# Tuning a minibinder against a Linum S-protein homolog

The target is an S-protein homolog from Linum, or possibly one domain of it: MILKAVLTAFFLATVPVQDSTADSIKVRIHVTNKLSSKILIVHCWSGDDDLRAHAVEIDEDFDWSFEPNGLGTTLFWCNLAVEGRRLSFVAYDQGSDEAKVHYWVAYDDGLYGKVTSTDGESFMGKWK

The starting design is a 92-residue minibinder: MILYEVELQKAWEAELNETTKAQTKDLKEGKKAFVKAVREGQEIKKKLGKDFHYNVYLEKYDTDTDEYYIILAVYKDGDSEVDEDELKEVLQ

The site lies mostly on the target's strands. It offers the aromatic rings of Trp45 and Trp77, polar groups on Asn79 and Ser88, and positive charges on Arg86 and Lys128, while a loop carries the acidic Asp48 and Asp50.

All structures and binding effects here come from predicted complexes and computed assessments of their interfaces, not from measurements. Each mutant is built on and compared with the parent sequence, meaning the best design so far.

## E7D and L16I

Together, E7D and L16I are predicted to be helpful. On the binder's first strand, Glu7 pairs with target Lys128, whereas the shorter Asp7 pairs with Arg86. On the second, Ile16 keeps leucine's contacts with target Trp77, Ser88 and Phe89 and adds Val90. The pose also shifts, and neither mutation can be credited alone. Both carry forward.

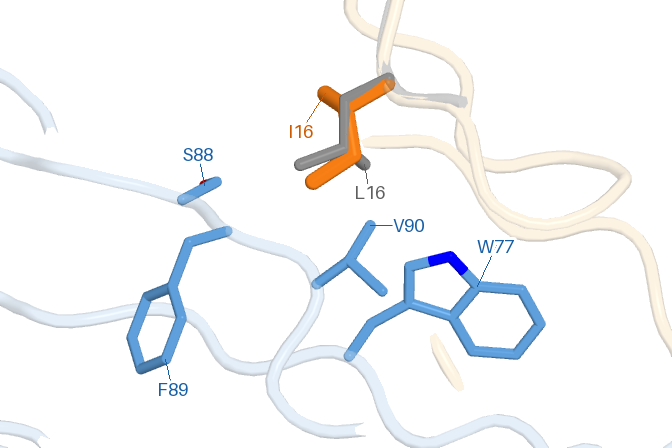
L16I with target Trp77, Ser88, Phe89 and Val90, showing the old side chain in gray, the new one in orange and target residues in blue. Only one of the repeated predictions is pictured each time, with dashes for its possible hydrogen bonds; the description keeps to bonds found in a majority of the models.

## Y57D

With Y57D, predicted affinity decreases sharply. Tyr57, on the binder's third strand, rests against target Arg86. Aspartate might seem a natural partner for arginine, but the mutant has no reliably modelled placement, which suggests that the ring provides important support.

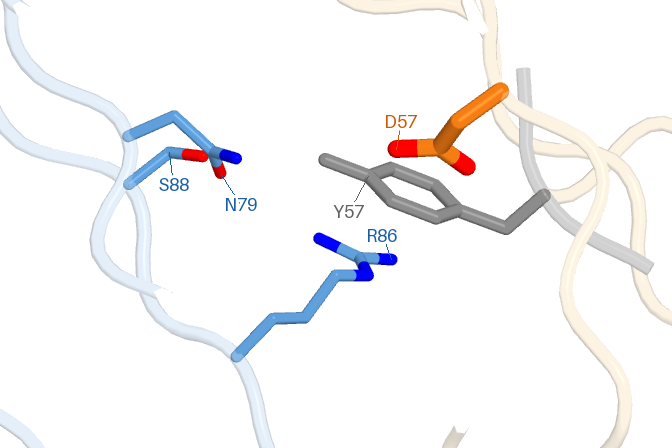
Y57D with target Asn79, Arg86 and Ser88.

## E18W

E18W is predicted to be very harmful. Glu18, on the second strand, forms salt bridges with target Arg86 and Lys128. Tryptophan lies against Arg86 and hydrogen-bonds to target Ser88, but apparently cannot make up for the missing charge.

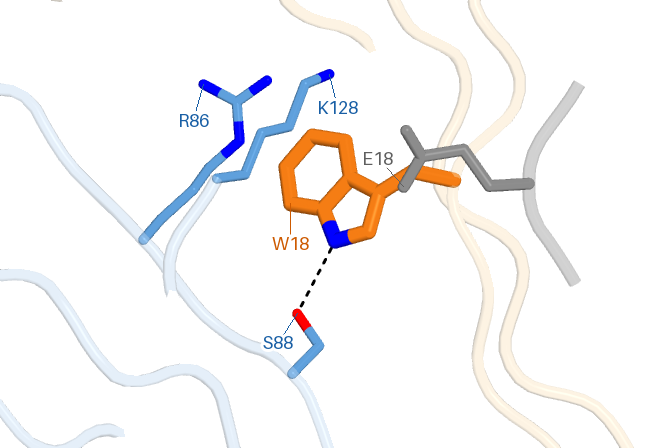
E18W with target Arg86, Ser88 and Lys128.

## D7V and I16L

The modelled interaction gets weaker with D7V and I16L. Val7 gives up aspartate's salt bridge to target Arg86 and only grazes that residue and Lys128. Leu16 retains all of isoleucine's partners, so the lost acid is the likelier cause.

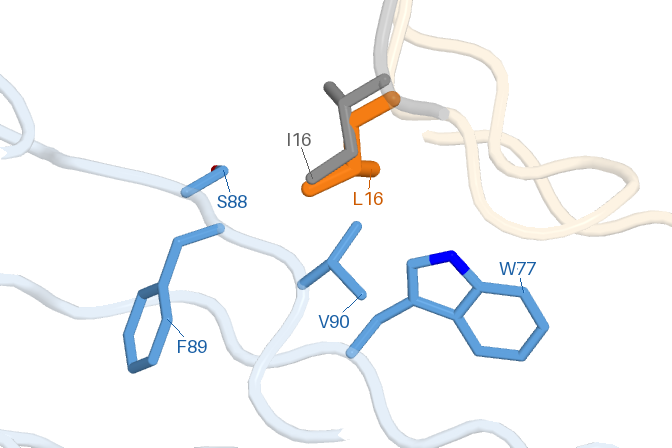
I16L with target Trp77, Ser88, Phe89 and Val90.

## Y75L

Y75L is predicted to boost binding and joins the parent sequence. In this binder loop, both tyrosine and leucine merely brush target Asn79. The benefit may be indirect: neighbouring Lys76 takes over from binder Asp77 against target Trp45 and gains a salt bridge to target Asp50.

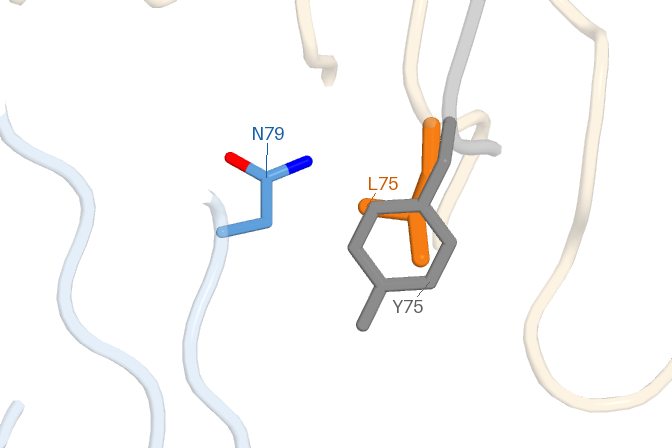
Y75L with target Asn79.

## H53W and Y57Q

Predicted affinity decreases when H53W and Y57Q are combined on the third strand. Trp53 still touches target Trp45 and Trp77 but lacks histidine's hydrogen bond to Trp45. Gln57 stays against target Arg86 and adds a hydrogen bond to it. Binder Ala11 and Ile16 lose contact with Trp77, perhaps displaced by the larger ring, though either mutation could be responsible.

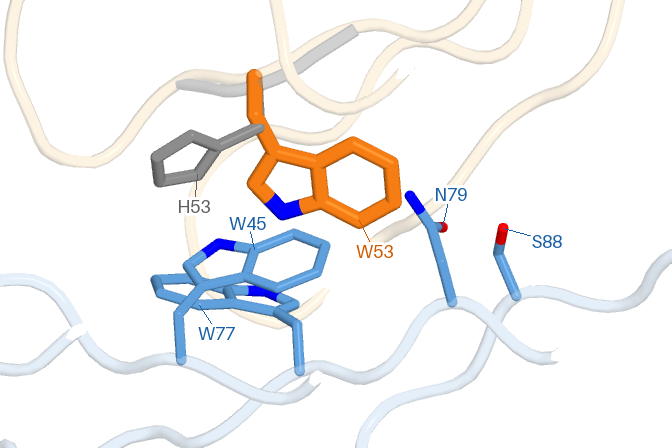
H53W with target Trp45, Trp77, Asn79 and Ser88, with the old binder overlaid on the new pose.

## D77A

D77A is predicted to diminish binding. The binder's loop residue Asp77 has no stable target partner, while alanine settles against target Trp45. The pose moves, however, separating binder Lys76 from target Trp45 and Asp50, and binder Asn55 from target Asn79. The aspartate may help position its neighbours.

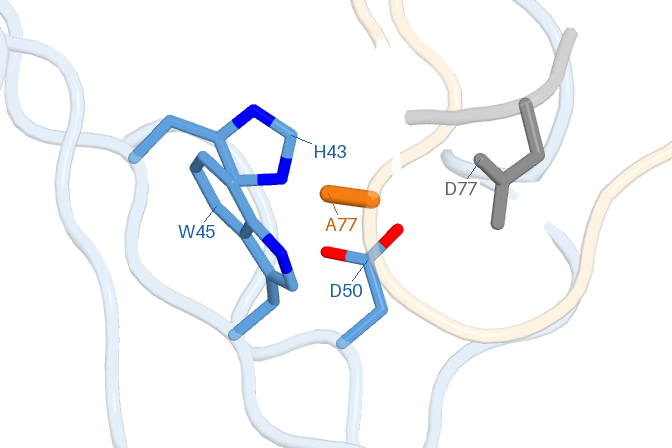
D77A with target His43, Trp45 and Asp50, with the old binder overlaid on the new pose.

## E13F and H53M

E13F with H53M makes the modelled interaction much weaker. Glu13, in a binder loop, only skims target Leu75; phenylalanine sits against it and makes a backbone hydrogen bond to target Trp77. Met53 keeps contact with both target tryptophans but loses the hydrogen bond to Trp45. Histidine may fit there better, although the two effects cannot be separated.

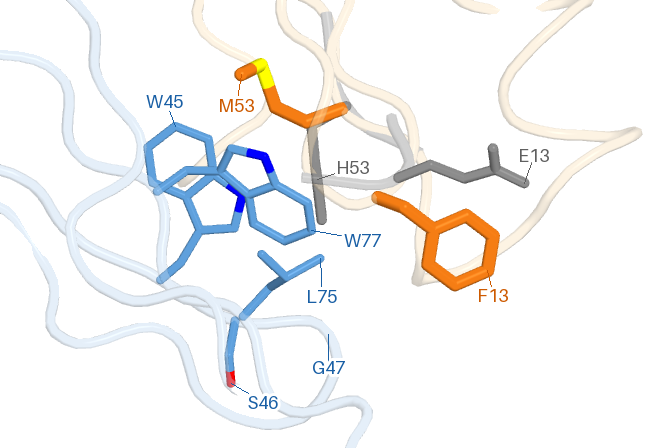
H53M and E13F with target Trp45, Ser46, Gly47, Leu75 and Trp77.

## A11F

Predicted affinity increases with A11F, which is carried forward. Ala11, on the first strand, reaches only target Trp77, whereas phenylalanine also meets Trp45 and Ser88. The ring probably fills space beside the tryptophans that a methyl group leaves open. Binder Lys76 also gains contact with target His43.

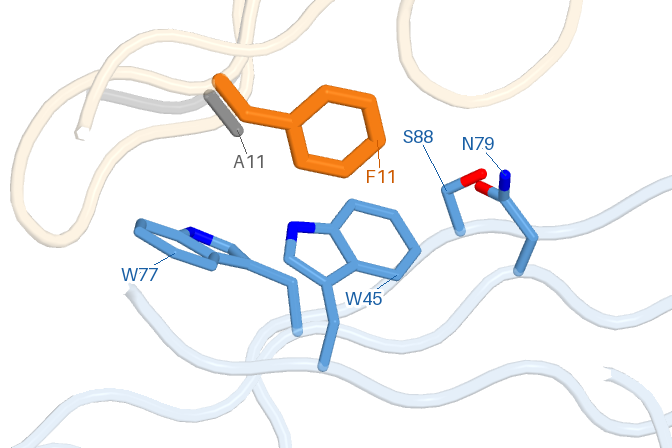
A11F with target Trp45, Trp77, Asn79 and Ser88.

## I16L

On its own, I16L is predicted to be harmless. Leucine keeps target Ser88 and Phe89 while letting go of Trp77 and Val90, at little apparent cost. This supports blaming D7V in the earlier pair, although the parent sequence has since changed. Ile16 stays.

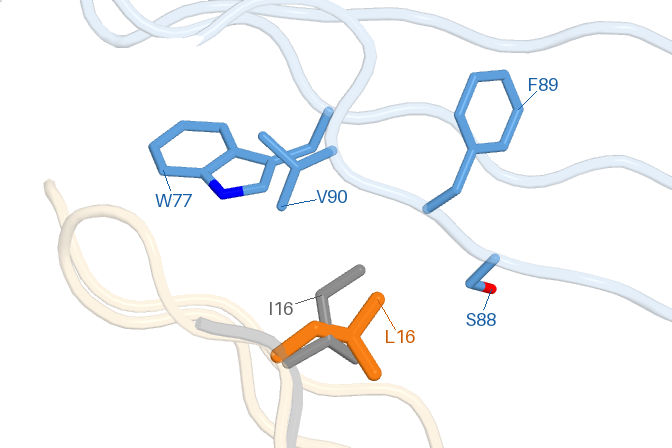
I16L with target Trp77, Ser88, Phe89 and Val90.

## Y57D on the updated parent sequence

With Phe11 and Leu75 now in the binder, Y57D is again predicted to be very harmful. Asp57 does replace the ring's packing with a salt bridge to target Arg86, but binder Asp7 and Glu18 lose theirs, and Glu5 parts from target Lys128. The extra acid seems to compete for an arginine that already has partners.

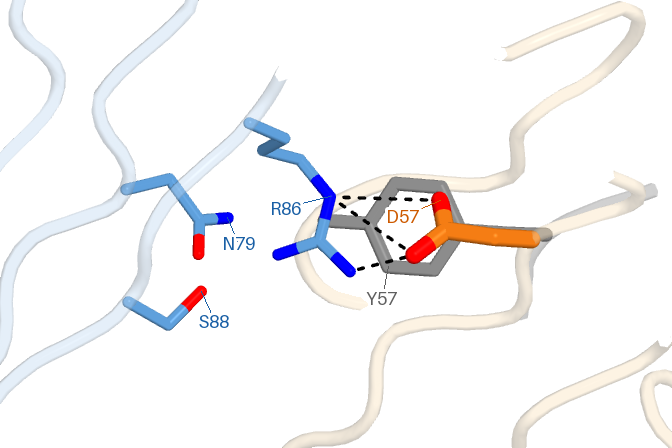
Y57D with target Asn79, Arg86 and Ser88.

## E18D and N55F

E18D and N55F together are predicted to diminish binding greatly. The shorter Asp18 holds target Arg86 but no longer reaches Lys128. On the third strand, Phe55 trades asparagine's hydrogen bond to target Asn79 for packing against Trp45 and Asn79. Binder Ile70 also loses its backbone pairing with target Gly84. Either mutation could account for the drop.

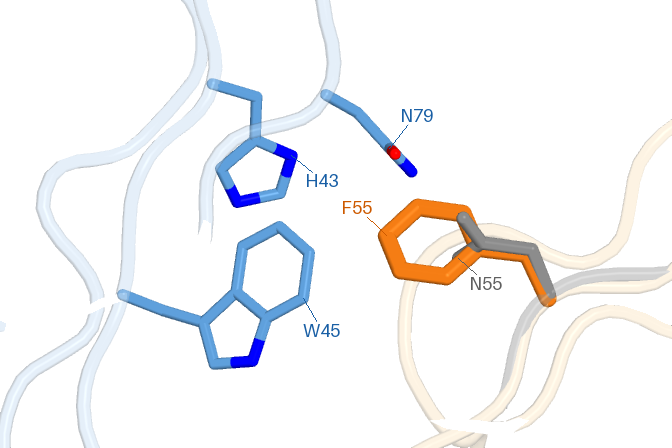
N55F with target His43, Trp45 and Asn79, with the old binder overlaid on the new pose.

## K76L

K76L leaves predicted affinity about the same and is not kept. Like lysine, leucine in this loop lies against target His43 and Trp45, but it cannot form the salt bridge to Asp50. That charge pair therefore looks dispensable when the packing remains.

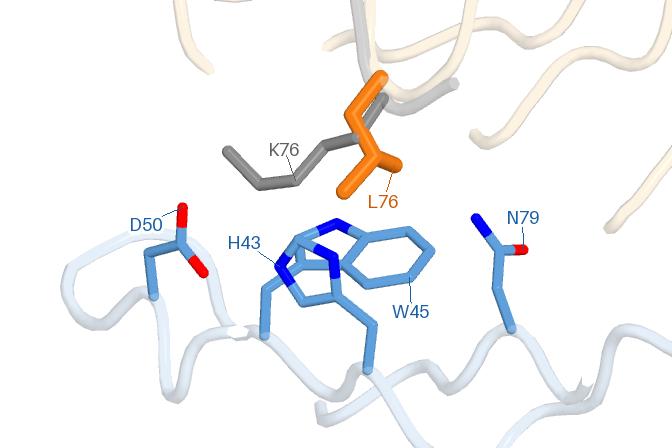
K76L with target His43, Trp45, Asp50 and Asn79.

## E13Q and E59A

The modelled interaction is essentially unchanged by E13Q and E59A, so the parent sequence stands. Gln13 preserves the backbone hydrogen bond to target Trp77. Ala59, on the third strand, drops a salt bridge to target Arg86, but binder Tyr68 gains packing and a hydrogen bond there, possibly compensating.

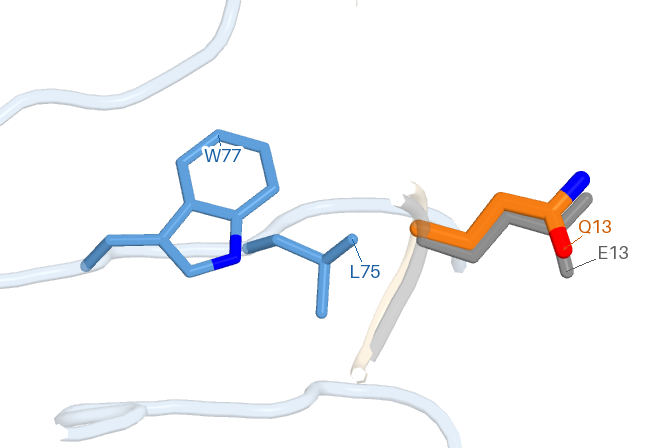
E13Q with target Leu75 and Trp77.

## E13D and D79E

The loop mutations E13D and D79E are predicted to be harmless as a pair, and neither is retained. Asp13 loses the backbone hydrogen bond to target Trp77, while Glu79 avoids the close approach of binder Asp79 to the like-charged target Asp50. These effects may cancel, or both may be minor.

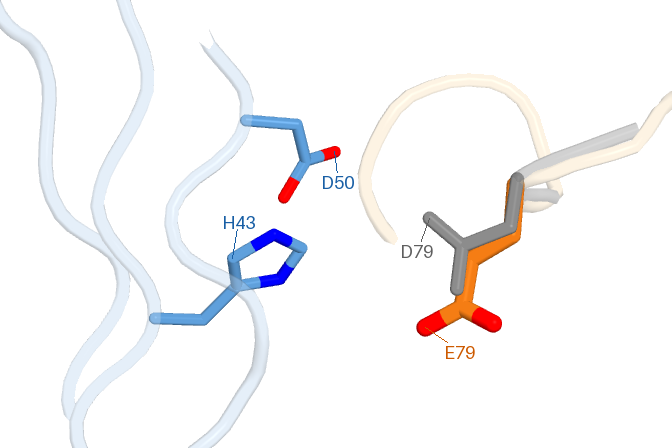
D79E with target His43 and Asp50.

## N55Y

With N55Y, the modelled interaction gets far weaker. Tyrosine contacts target Trp45 and Asn79 and hydrogen-bonds to His43, but asparagine's hydrogen bond to Asn79 disappears. Binder Lys76 also loses its hold on target His43, Trp45 and Asp50. Taken with the mutant containing N55F, this suggests that position 55 accommodates a large ring poorly.

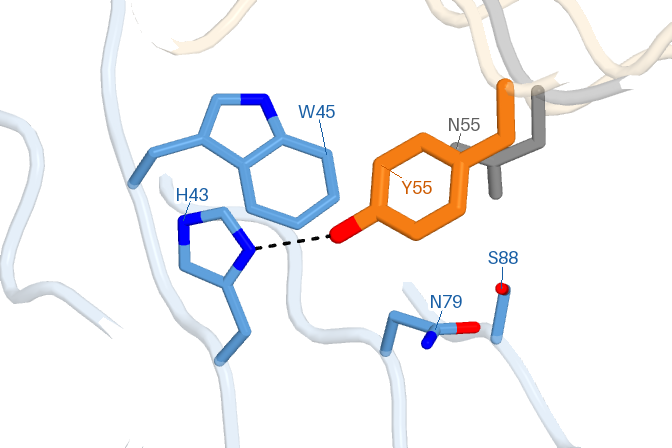
N55Y with target His43, Trp45, Asn79 and Ser88.

## The final design

The best design in the series carries E7D, A11F, L16I and Y75L, and its confidently modelled interface is predicted to be far better than the starting one: MILYEVDLQKFWEAEINETTKAQTKDLKEGKKAFVKAVREGQEIKKKLGKDFHYNVYLEKYDTDTDEYYIILAVLKDGDSEVDEDELKEVLQ

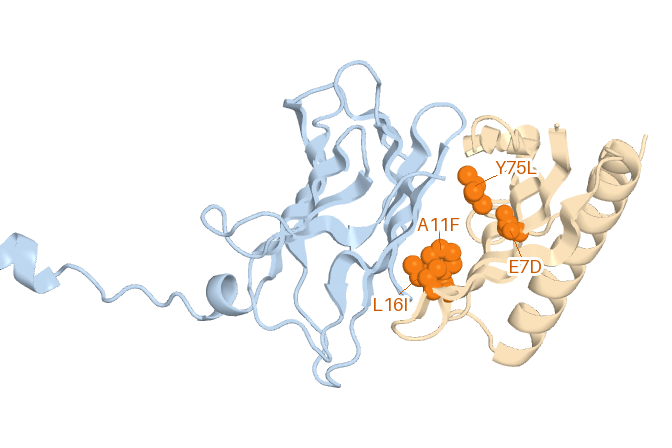
The final complex, with the target in pale blue, the binder in pale orange and side chains that differ from the start as orange spheres.

## What this target wants from a binder

The predictions favor acids facing target Arg86 and Lys128, particularly binder Glu18 and probably Asp7, together with Tyr57 lying against the arginine. They argue against an additional acid at position 57 or a bulky neutral residue at 18.

At target Trp45 and Trp77, they favor phenylalanine at binder position 11, supported by isoleucine or leucine at 16. His53 looks worth keeping, although it is only ever replaced alongside another mutation. Facing target Asn79, the small, polar Asn55 is preferred over an aromatic ring.

In the binder's loops, the models favor leucine over tyrosine at 75 and aspartate over alanine at 77, apparently through effects on nearby contacts. Position 76 accepts either lysine or leucine against target His43 and Trp45, and conservative changes at 13 and 79 appear to be tolerated.